# Nanobody mutations against a PqqD family protein

The target is the PqqD family protein of the HPr-rel-A system from Actinomycetes.

Target sequence: MTLRPRAQVTMTRADDGMVVLDERTGRYWQLNHSAAYMLERLVDGDTVDQVAEHVAASAGVDTADVRSDVDAFIGRLRHAGLIAE

Starting binder, a nanobody numbered sequentially from its first residue: QVQLVESGGGSVQAGGSLRLSCAASGNNYIFFSMGWFRQGPGKEREGVASISWSGSRTYYTDSVKGRFTISQDNAKNTIYLQMNSLKPEDTAMYFCAGGPKPGLGGLDPSNYDYWGRGTQVTVSS

Every structure and every effect on binding described here was computed, not measured: plausible, but untested at the bench.

## Arginine 57 to histidine, with tyrosine 114 to phenylalanine

The first design changed Arg57 in CDR2 and Tyr114 in CDR3 of the nanobody. For binding to the target, the pair was predicted to be severely harmful, so the starting design remained the working design. Arg57 had hydrogen-bonded through its side chain to the backbone of the target's Asp65, packed against that residue, and formed a salt bridge with the target's Asp69. Tyr114 had no steady contact with the target. The model could not place the variant with confidence. Histidine is shorter and carries a full positive charge less reliably, which probably suits this acidic patch less well, though the two mutations were not separated.

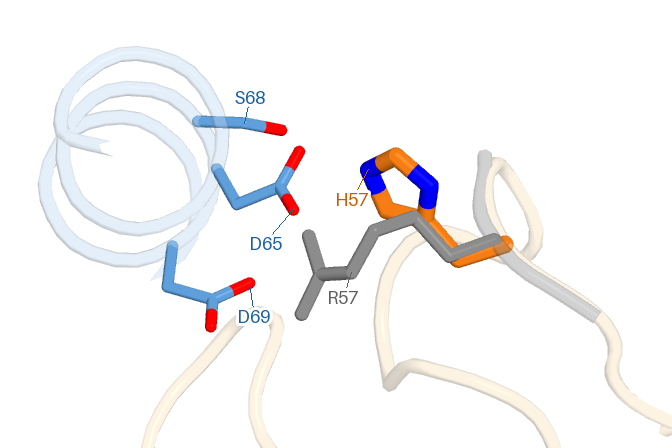
Arginine 57 to histidine, with the old side chain in gray, the new one in orange and target residues Asp65, Ser68 and Asp69 in blue; the variant is laid onto the earlier pose. Throughout, dashed lines are the polar contacts of just the one model drawn; some don't hold up in repeat predictions, and the text doesn't count them.

## Asparagine 27 to valine, with proline 102 to histidine

This design paired a CDR1 mutation with one in CDR3. A note on the pair: predicted binding went down sharply, and neither mutation was kept. Asn27 had only grazed the target's Tyr28, whereas Pro102 had packed on the target's Ser34, Met38 and Val55. No trustworthy placement emerged for the variant, so its new contacts are unknown. Histidine is more polar than proline and may fit less well beside Met38 and Val55, but the change at 27 could equally have contributed.

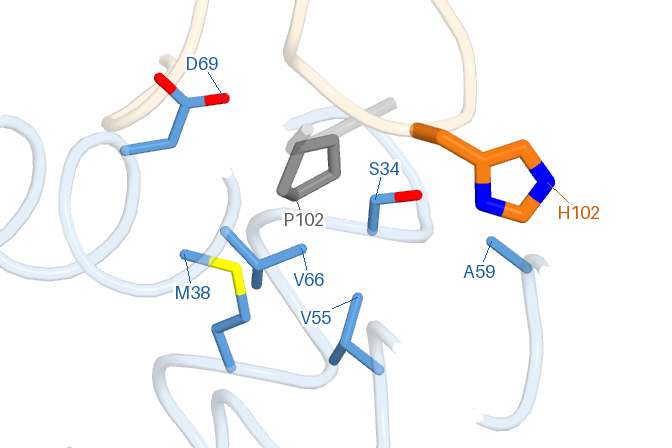
Proline 102 to histidine, laid onto the earlier design's pose, with target residues Ser34, Met38, Val55, Ala59, Val66 and Asp69.

## Serine 56 to leucine

Ser56 sits in CDR2. Introducing leucine there gave a predicted decline in binding, a plain one, and the working design stood. The serine had made only light contact with the target's Ser68. The variant's pose was too uncertain to show what leucine did instead. A greasy side chain gains little beside a polar serine, which may be part of the reason.

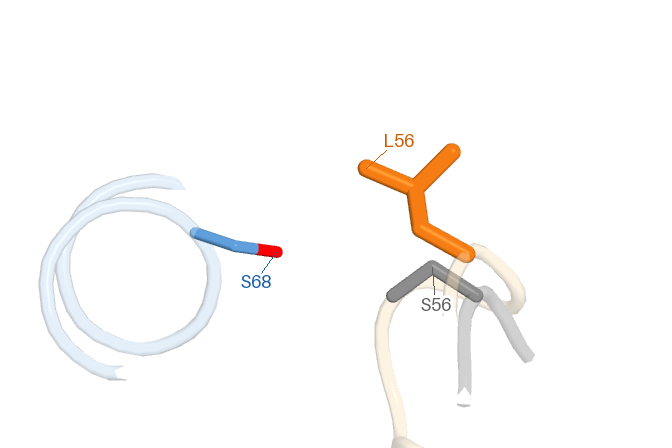
Serine 56 to leucine, near target residue Ser68.

## Tryptophan 53 to arginine, with asparagine 111 to aspartate

Here one mutation fell in CDR2 and the other in CDR3. For the double variant, binding to the target probably improved, by a plain margin, and both mutations were carried forward. Trp53 had packed on the target's Ala72 and Arg76; Arg53 instead placed a like charge close to Arg76. Residue 111 had no steady target contact before or after. Elsewhere, the backbone of Pro100 gained a hydrogen bond to the target's Asn32, and Pro102 exchanged its packing on Val55 for packing on Asp69. The contacts do not clearly explain the gain, since two positive charges side by side should repel, and neither mutation can be credited alone.

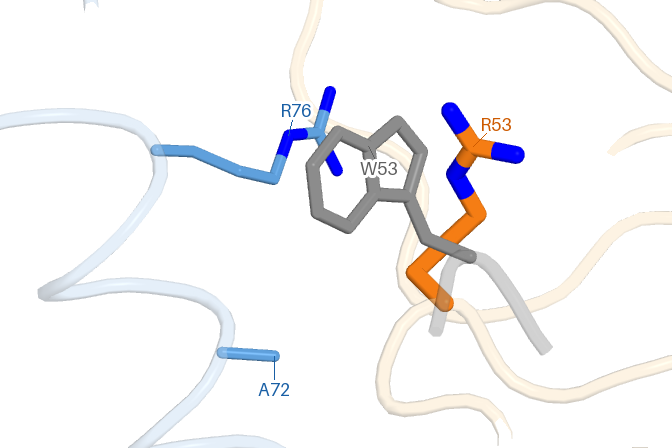
Tryptophan 53 to arginine, with target residues Ala72 and Arg76.

## Serine 52 to lysine

Ser52, also in CDR2, lay lightly against the target's Asp69. For binding to the target, the switch to lysine was predicted to be strongly harmful, and the working design kept its serine. On charge alone, lysine beside an aspartate might look attractive. The model, however, found no placement it could stand behind, so no new salt bridge can be claimed. The likelier problem is size: lysine is much longer than serine.

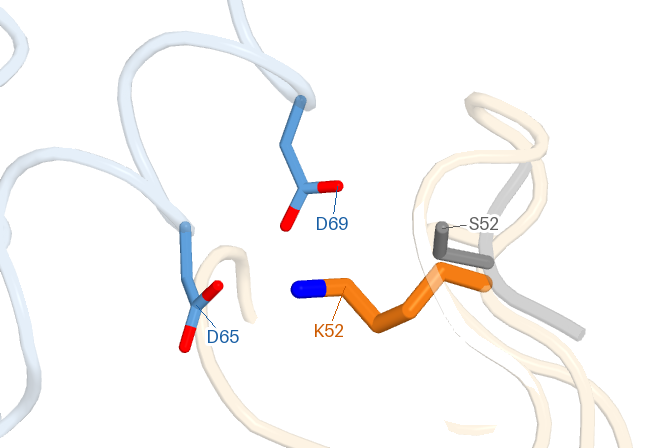
Serine 52 to lysine, with target residues Asp65 and Asp69.

## Asparagine 28 to aspartate

This design altered Asn28 in CDR1. A note on the mutation: predicted binding went down, plainly though not drastically, and asparagine stayed. The Asn28 side chain had hydrogen-bonded to the backbone of the target's Tyr28 and packed on Trp29, while its backbone paired with that of Gln30. Aspartate kept the pairing with Gln30 and gained a salt bridge with the target's Arg27, but lost the other two contacts. Pro100 also lost its hydrogen bond to Asn32, which Gly99 picked up, and Pro102 no longer packed on Asp69. The new charge pair apparently did not repay the loss of asparagine's neutral, polar fit.

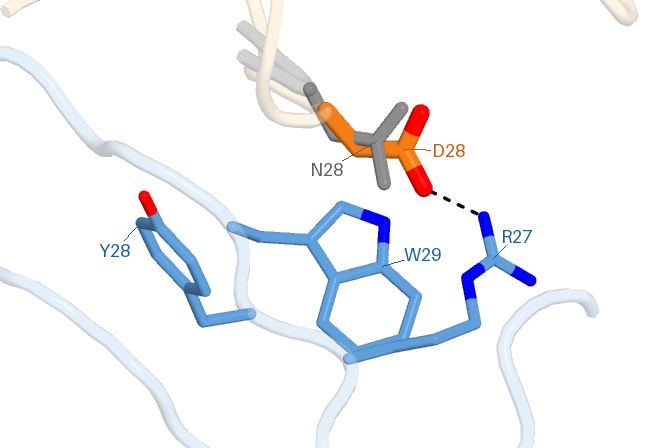
Asparagine 28 to aspartate, with target residues Arg27, Tyr28 and Trp29.

## Phenylalanine 31 to threonine

Phe31 is another CDR1 residue. Introducing threonine gave a predicted decline in binding, again a plain one, and the mutation was dropped. The backbone of Phe31 had hydrogen-bonded to the target's Arg76; Thr31 merely brushed that residue. The binder's Asn77 also lost its hydrogen bond to Arg76. In exchange, Phe32 packed on the target's Ser34 and Pro102 on Val55. Since threonine has a backbone too, the loss was probably indirect, perhaps because a smaller, less greasy side chain let the loop settle differently.

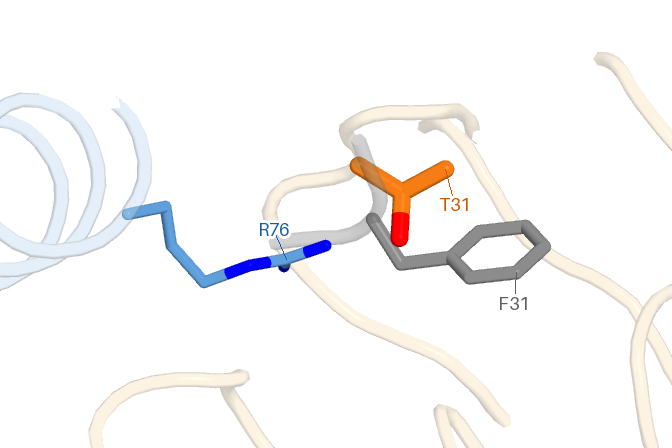
Phenylalanine 31 to threonine, with target residue Arg76.

## Serine 54 to arginine

The mutation replaced a small CDR2 residue with a long, charged one. For the variant, binding to the target probably deteriorated, and by a large amount, so Ser54 was retained. That serine had packed on the target's Ser68. With arginine in its place, the model offered no reliable pose. Arginine's bulk is the simplest suspect, since the serine it replaced sat directly against the target.

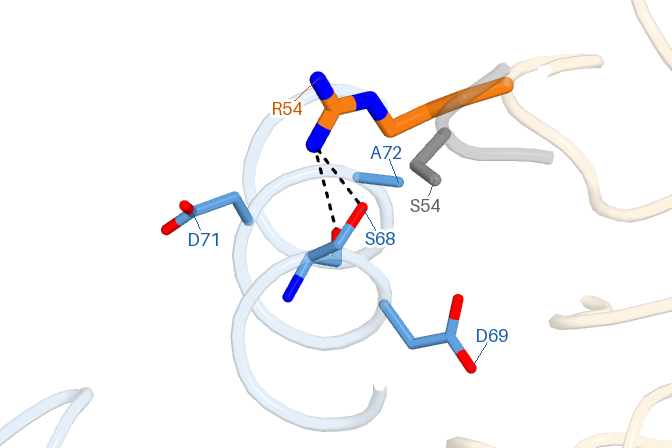
Serine 54 to arginine, with target residues Ser68, Asp69, Asp71 and Ala72.

## Serine 54 to glycine

The same position was then made smaller. For binding to the target, this mutation was predicted to be inconsequential, and the working design was left as it was. Ser54's packing on the target's Ser68 gave way to faint contacts between Gly54 and Ser68, Asp69 and Ala72. Removing so small a side chain seems to have cost little, which fits the idea that this spot tolerates small residues better than large ones.

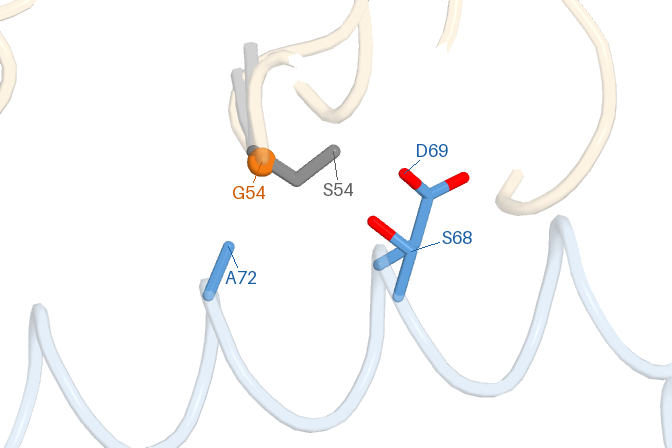
Serine 54 to glycine, with target residues Ser68, Asp69 and Ala72.

## Asparagine 27 to valine, with proline 102 to threonine

Valine at 27 returned, this time alongside threonine at 102. A note on this pair: predicted binding went down steeply, and the working design held on to Asn27 and Pro102. Asn27 still made just a slight contact with the target's Tyr28, while Pro102 now packed on Met38 and Asp69. The variant again lacked a dependable pose. Threonine is more polar than proline, which may matter beside Met38, but valine 27 was present as well, so the blame cannot be assigned.

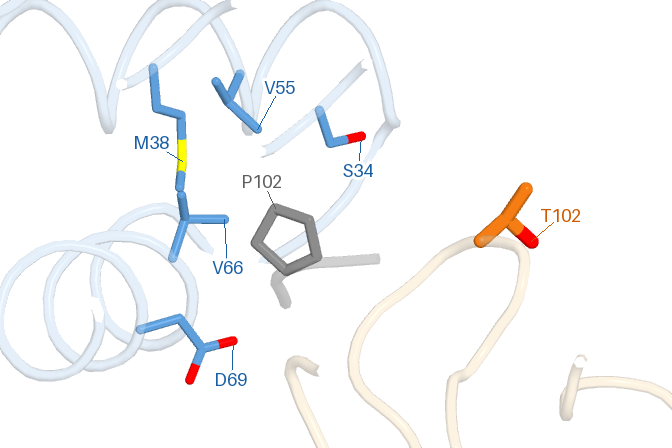
Proline 102 to threonine, laid onto the earlier design's pose, with target residues Ser34, Met38, Val55, Val66 and Asp69.

## Serine 52 to methionine

This design put a long, uncharged side chain at the CDR2 position where lysine had been tried. Introducing methionine gave a large predicted decline in binding, and Ser52 stayed. The serine's light contact with the target's Asp69 was all there was to lose directly, and the model could not say with confidence where methionine went. Lysine and methionine differ in charge but share length, so bulk is the more likely common fault.

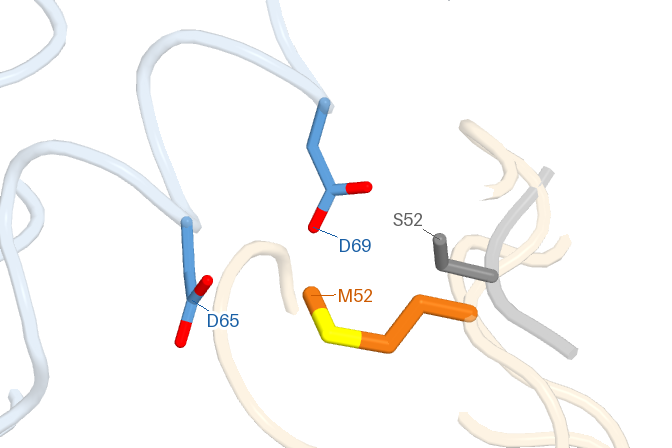
Serine 52 to methionine, with target residues Asp65 and Asp69.

## Arginine 53 to isoleucine

The CDR2 arginine introduced earlier was now replaced. For this variant, binding to the target probably improved, by a plain margin, and isoleucine 53 joined aspartate 111 in the working design. Arg53 had held its charge close to the target's Arg76. Ile53 packed on Asp69, Ala72 and Arg76 instead, and the backbone of the binder's Asn74 gained a hydrogen bond to Arg76. Ile30 stopped packing on Arg76, and Pro102 on Asp69. Removing the like charge and adding a nonpolar surface beside Ala72 is a reasonable explanation.

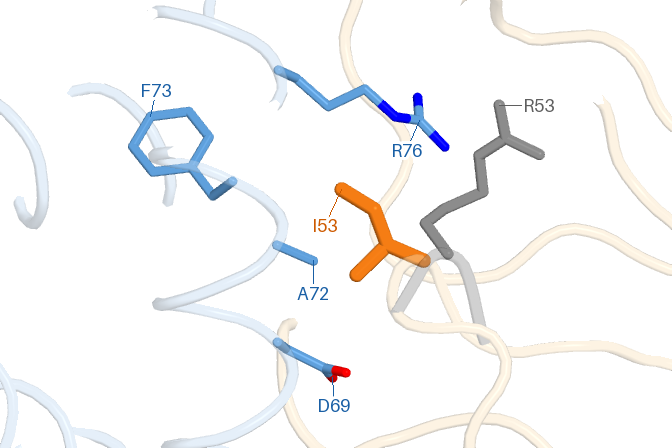
Arginine 53 to isoleucine, with target residues Asp69, Ala72, Phe73 and Arg76.

## Proline 102 to glycine

This time the CDR3 proline was changed alone. For binding to the target, the mutation was predicted to be harmful, to a plain degree, and proline was kept. Pro102 had touched Ser34, Met38, Val55, Val61, Val66 and Asp69 of the target, all lightly; Gly102 kept only a faint contact with Ser34. Arg57 lost its hydrogen bond to the backbone of Asp65, and the backbones of Asn74 and Gly103 lost theirs to Arg76 and Asp69. New contacts appeared too: Phe32 packed on Asp69, Ser52 hydrogen-bonded to Asp69, and Ile53 packed on Phe73. Glycine has no side chain to fill the space, which probably outweighed those gains.

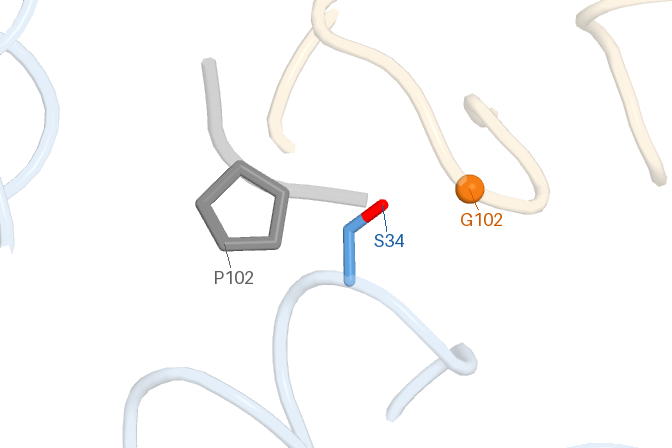
Proline 102 to glycine, with the earlier binder laid onto the new pose and target residue Ser34.

## Phenylalanine 32 to glycine

Phe32, in CDR1, was cut back to glycine. A note on the mutation: predicted binding went down heavily, and the working design kept the phenylalanine. Its ring had packed on the target's Ala35, Met38 and Phe73, a largely nonpolar patch on the target's helices. The model had no firm pose for the variant. Glycine offers no side chain to cover that patch, the probable reason for the size of the loss.

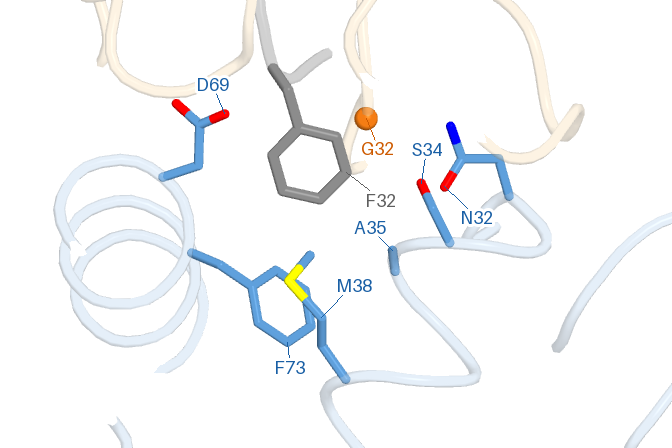
Phenylalanine 32 to glycine, with target residues Asn32, Ser34, Ala35, Met38, Asp69 and Phe73.

## Proline 100 to aspartate

The next mutation was in CDR3. Introducing aspartate at 100 gave a predicted improvement in binding, a plain one, and it was carried forward with isoleucine 53 and aspartate 111. The backbone of Pro100 had hydrogen-bonded to the target's Asn32. Asp100 kept that bond, added another hydrogen bond to Asn32, and packed on it. A polar side chain facing a polar asparagine, where proline could offer no such bond, likely accounts for the gain.

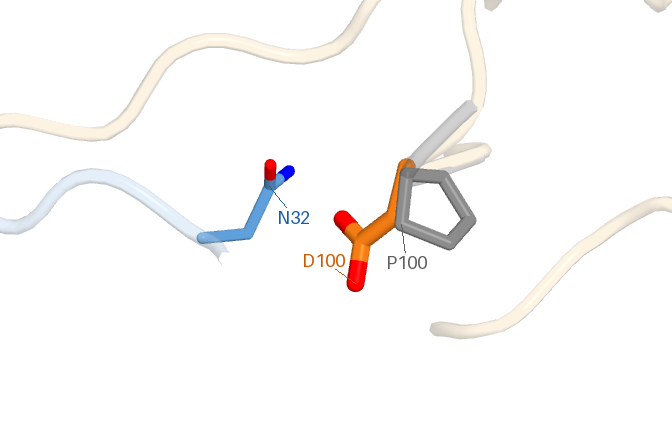
Proline 100 to aspartate, with target residue Asn32.

## Serine 56 to leucine, in the updated design

The earlier CDR2 mutation was repeated in the changed working design. For this variant, binding to the target probably persisted unchanged, and Ser56 was retained. The serine now hydrogen-bonded to the target's Ser68; leucine, which cannot do so through its side chain, only skimmed it. Pro102 also stopped packing on Ser34. Why these losses cost so little here, when the same mutation had looked worse before, is not explained by the contacts.

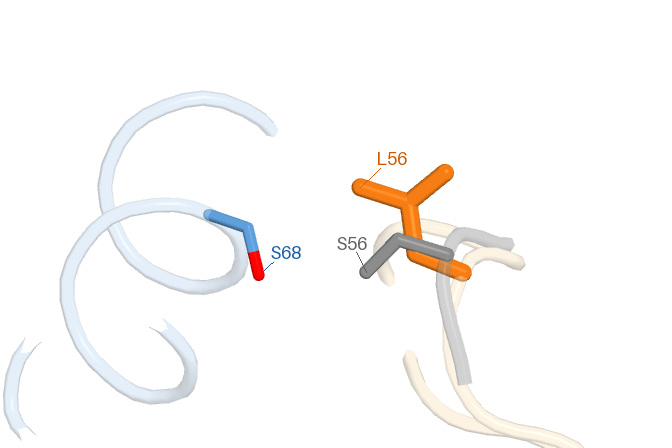
Serine 56 to leucine in the updated design, with target residue Ser68.

## Lysine 101 to arginine, with proline 109 to leucine

Both mutations lay in CDR3. For binding to the target, the pair was predicted to be inconsequential, and neither was adopted. Lys101 had a marginal contact with the target's Ser34, and so did Arg101. Residue 109 had no steady target contact with either side chain. Swapping one positive charge for another at the edge of the contact would be expected to change little.

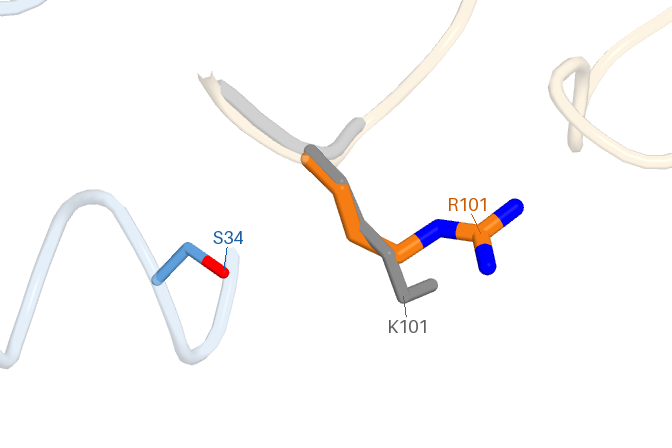
Lysine 101 to arginine, with target residue Ser34.

## Asparagine 27 to tyrosine, with proline 102 to lysine

This design changed CDR1 and CDR3 together. A note on the pair: predicted binding went down by a large amount, and both original residues stayed. Tyr27 packed on the target's Tyr28, where Asn27 had made no steady contact. Ile30 gained packing on Leu31 and Leu77, plus a backbone pairing with Gln30. Lys102, however, barely reached Ser34, whereas Pro102 had packed on Ser34 and Met38. Arg57 lost its hydrogen bond to the backbone of Asp65, and Asp100 lost its side-chain contacts with Asn32. A charged lysine is a poor match for Met38, a plausible contributor, though the two mutations were not tested apart.

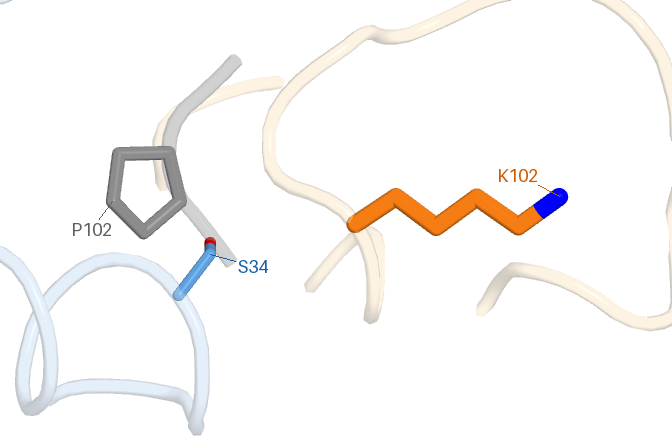
Proline 102 to lysine, with the earlier binder laid onto the new pose and target residue Ser34.

## The best design

The best design carried three mutations from the start: tryptophan 53 to isoleucine, proline 100 to aspartate and asparagine 111 to aspartate. Its predicted binding was far better than the starting design's, and its interface was modelled with confidence.

Best design sequence: QVQLVESGGGSVQAGGSLRLSCAASGNNYIFFSMGWFRQGPGKEREGVASISISGSRTYYTDSVKGRFTISQDNAKNTIYLQMNSLKPEDTAMYFCAGGDKPGLGGLDPSDYDYWGRGTQVTVSS

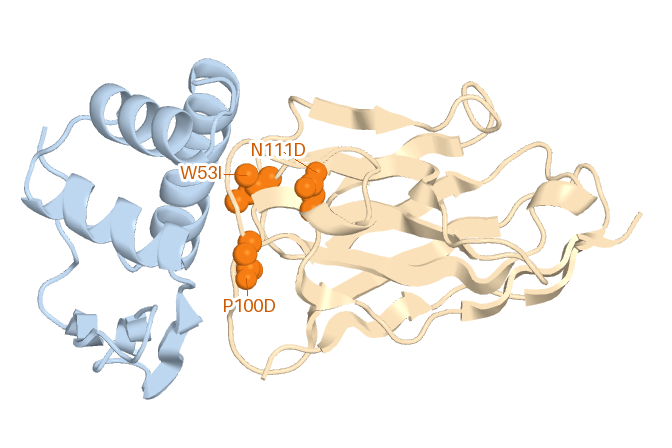
The whole final complex, with the target in pale blue, the binder in pale orange and the side chains that differ from the start as orange spheres.

## What this target wants from a binder

The predictions favor a large aromatic at 32, covering the target's Ala35, Met38 and Phe73; glycine there was heavily penalized. Nearby, they favor asparagine at 28, whose neutral side chain bonds to the backbone of Tyr28 and packs on Trp29, and phenylalanine over threonine at 31.

In CDR2, position 53 favors a nonpolar side chain such as isoleucine over arginine, beside Ala72 and Arg76. How isoleucine compares with the original tryptophan is less certain, because aspartate 111 arrived in between. Positions 52 and 54 call for small residues: long side chains were strongly unfavorable at both, charged or not at 52, while glycine was tolerated at 54. Position 56 is ambiguous, since leucine looked worse in one background and neutral in another. Arginine 57 is worth keeping for its contacts with Asp65 and Asp69, although its only replacement came with a second mutation.

In CDR3, aspartate at 100 is favored for its bonds to Asn32. Proline at 102 is the safest choice: glycine alone was worse, and histidine, threonine and lysine all appeared in much worse designs, each alongside a change at 27. Position 27 therefore remains unresolved.

What to avoid, then, is bulk at 52 and 54, a lost aromatic at 32, and a positive charge at 53 where a nonpolar side chain can pack instead.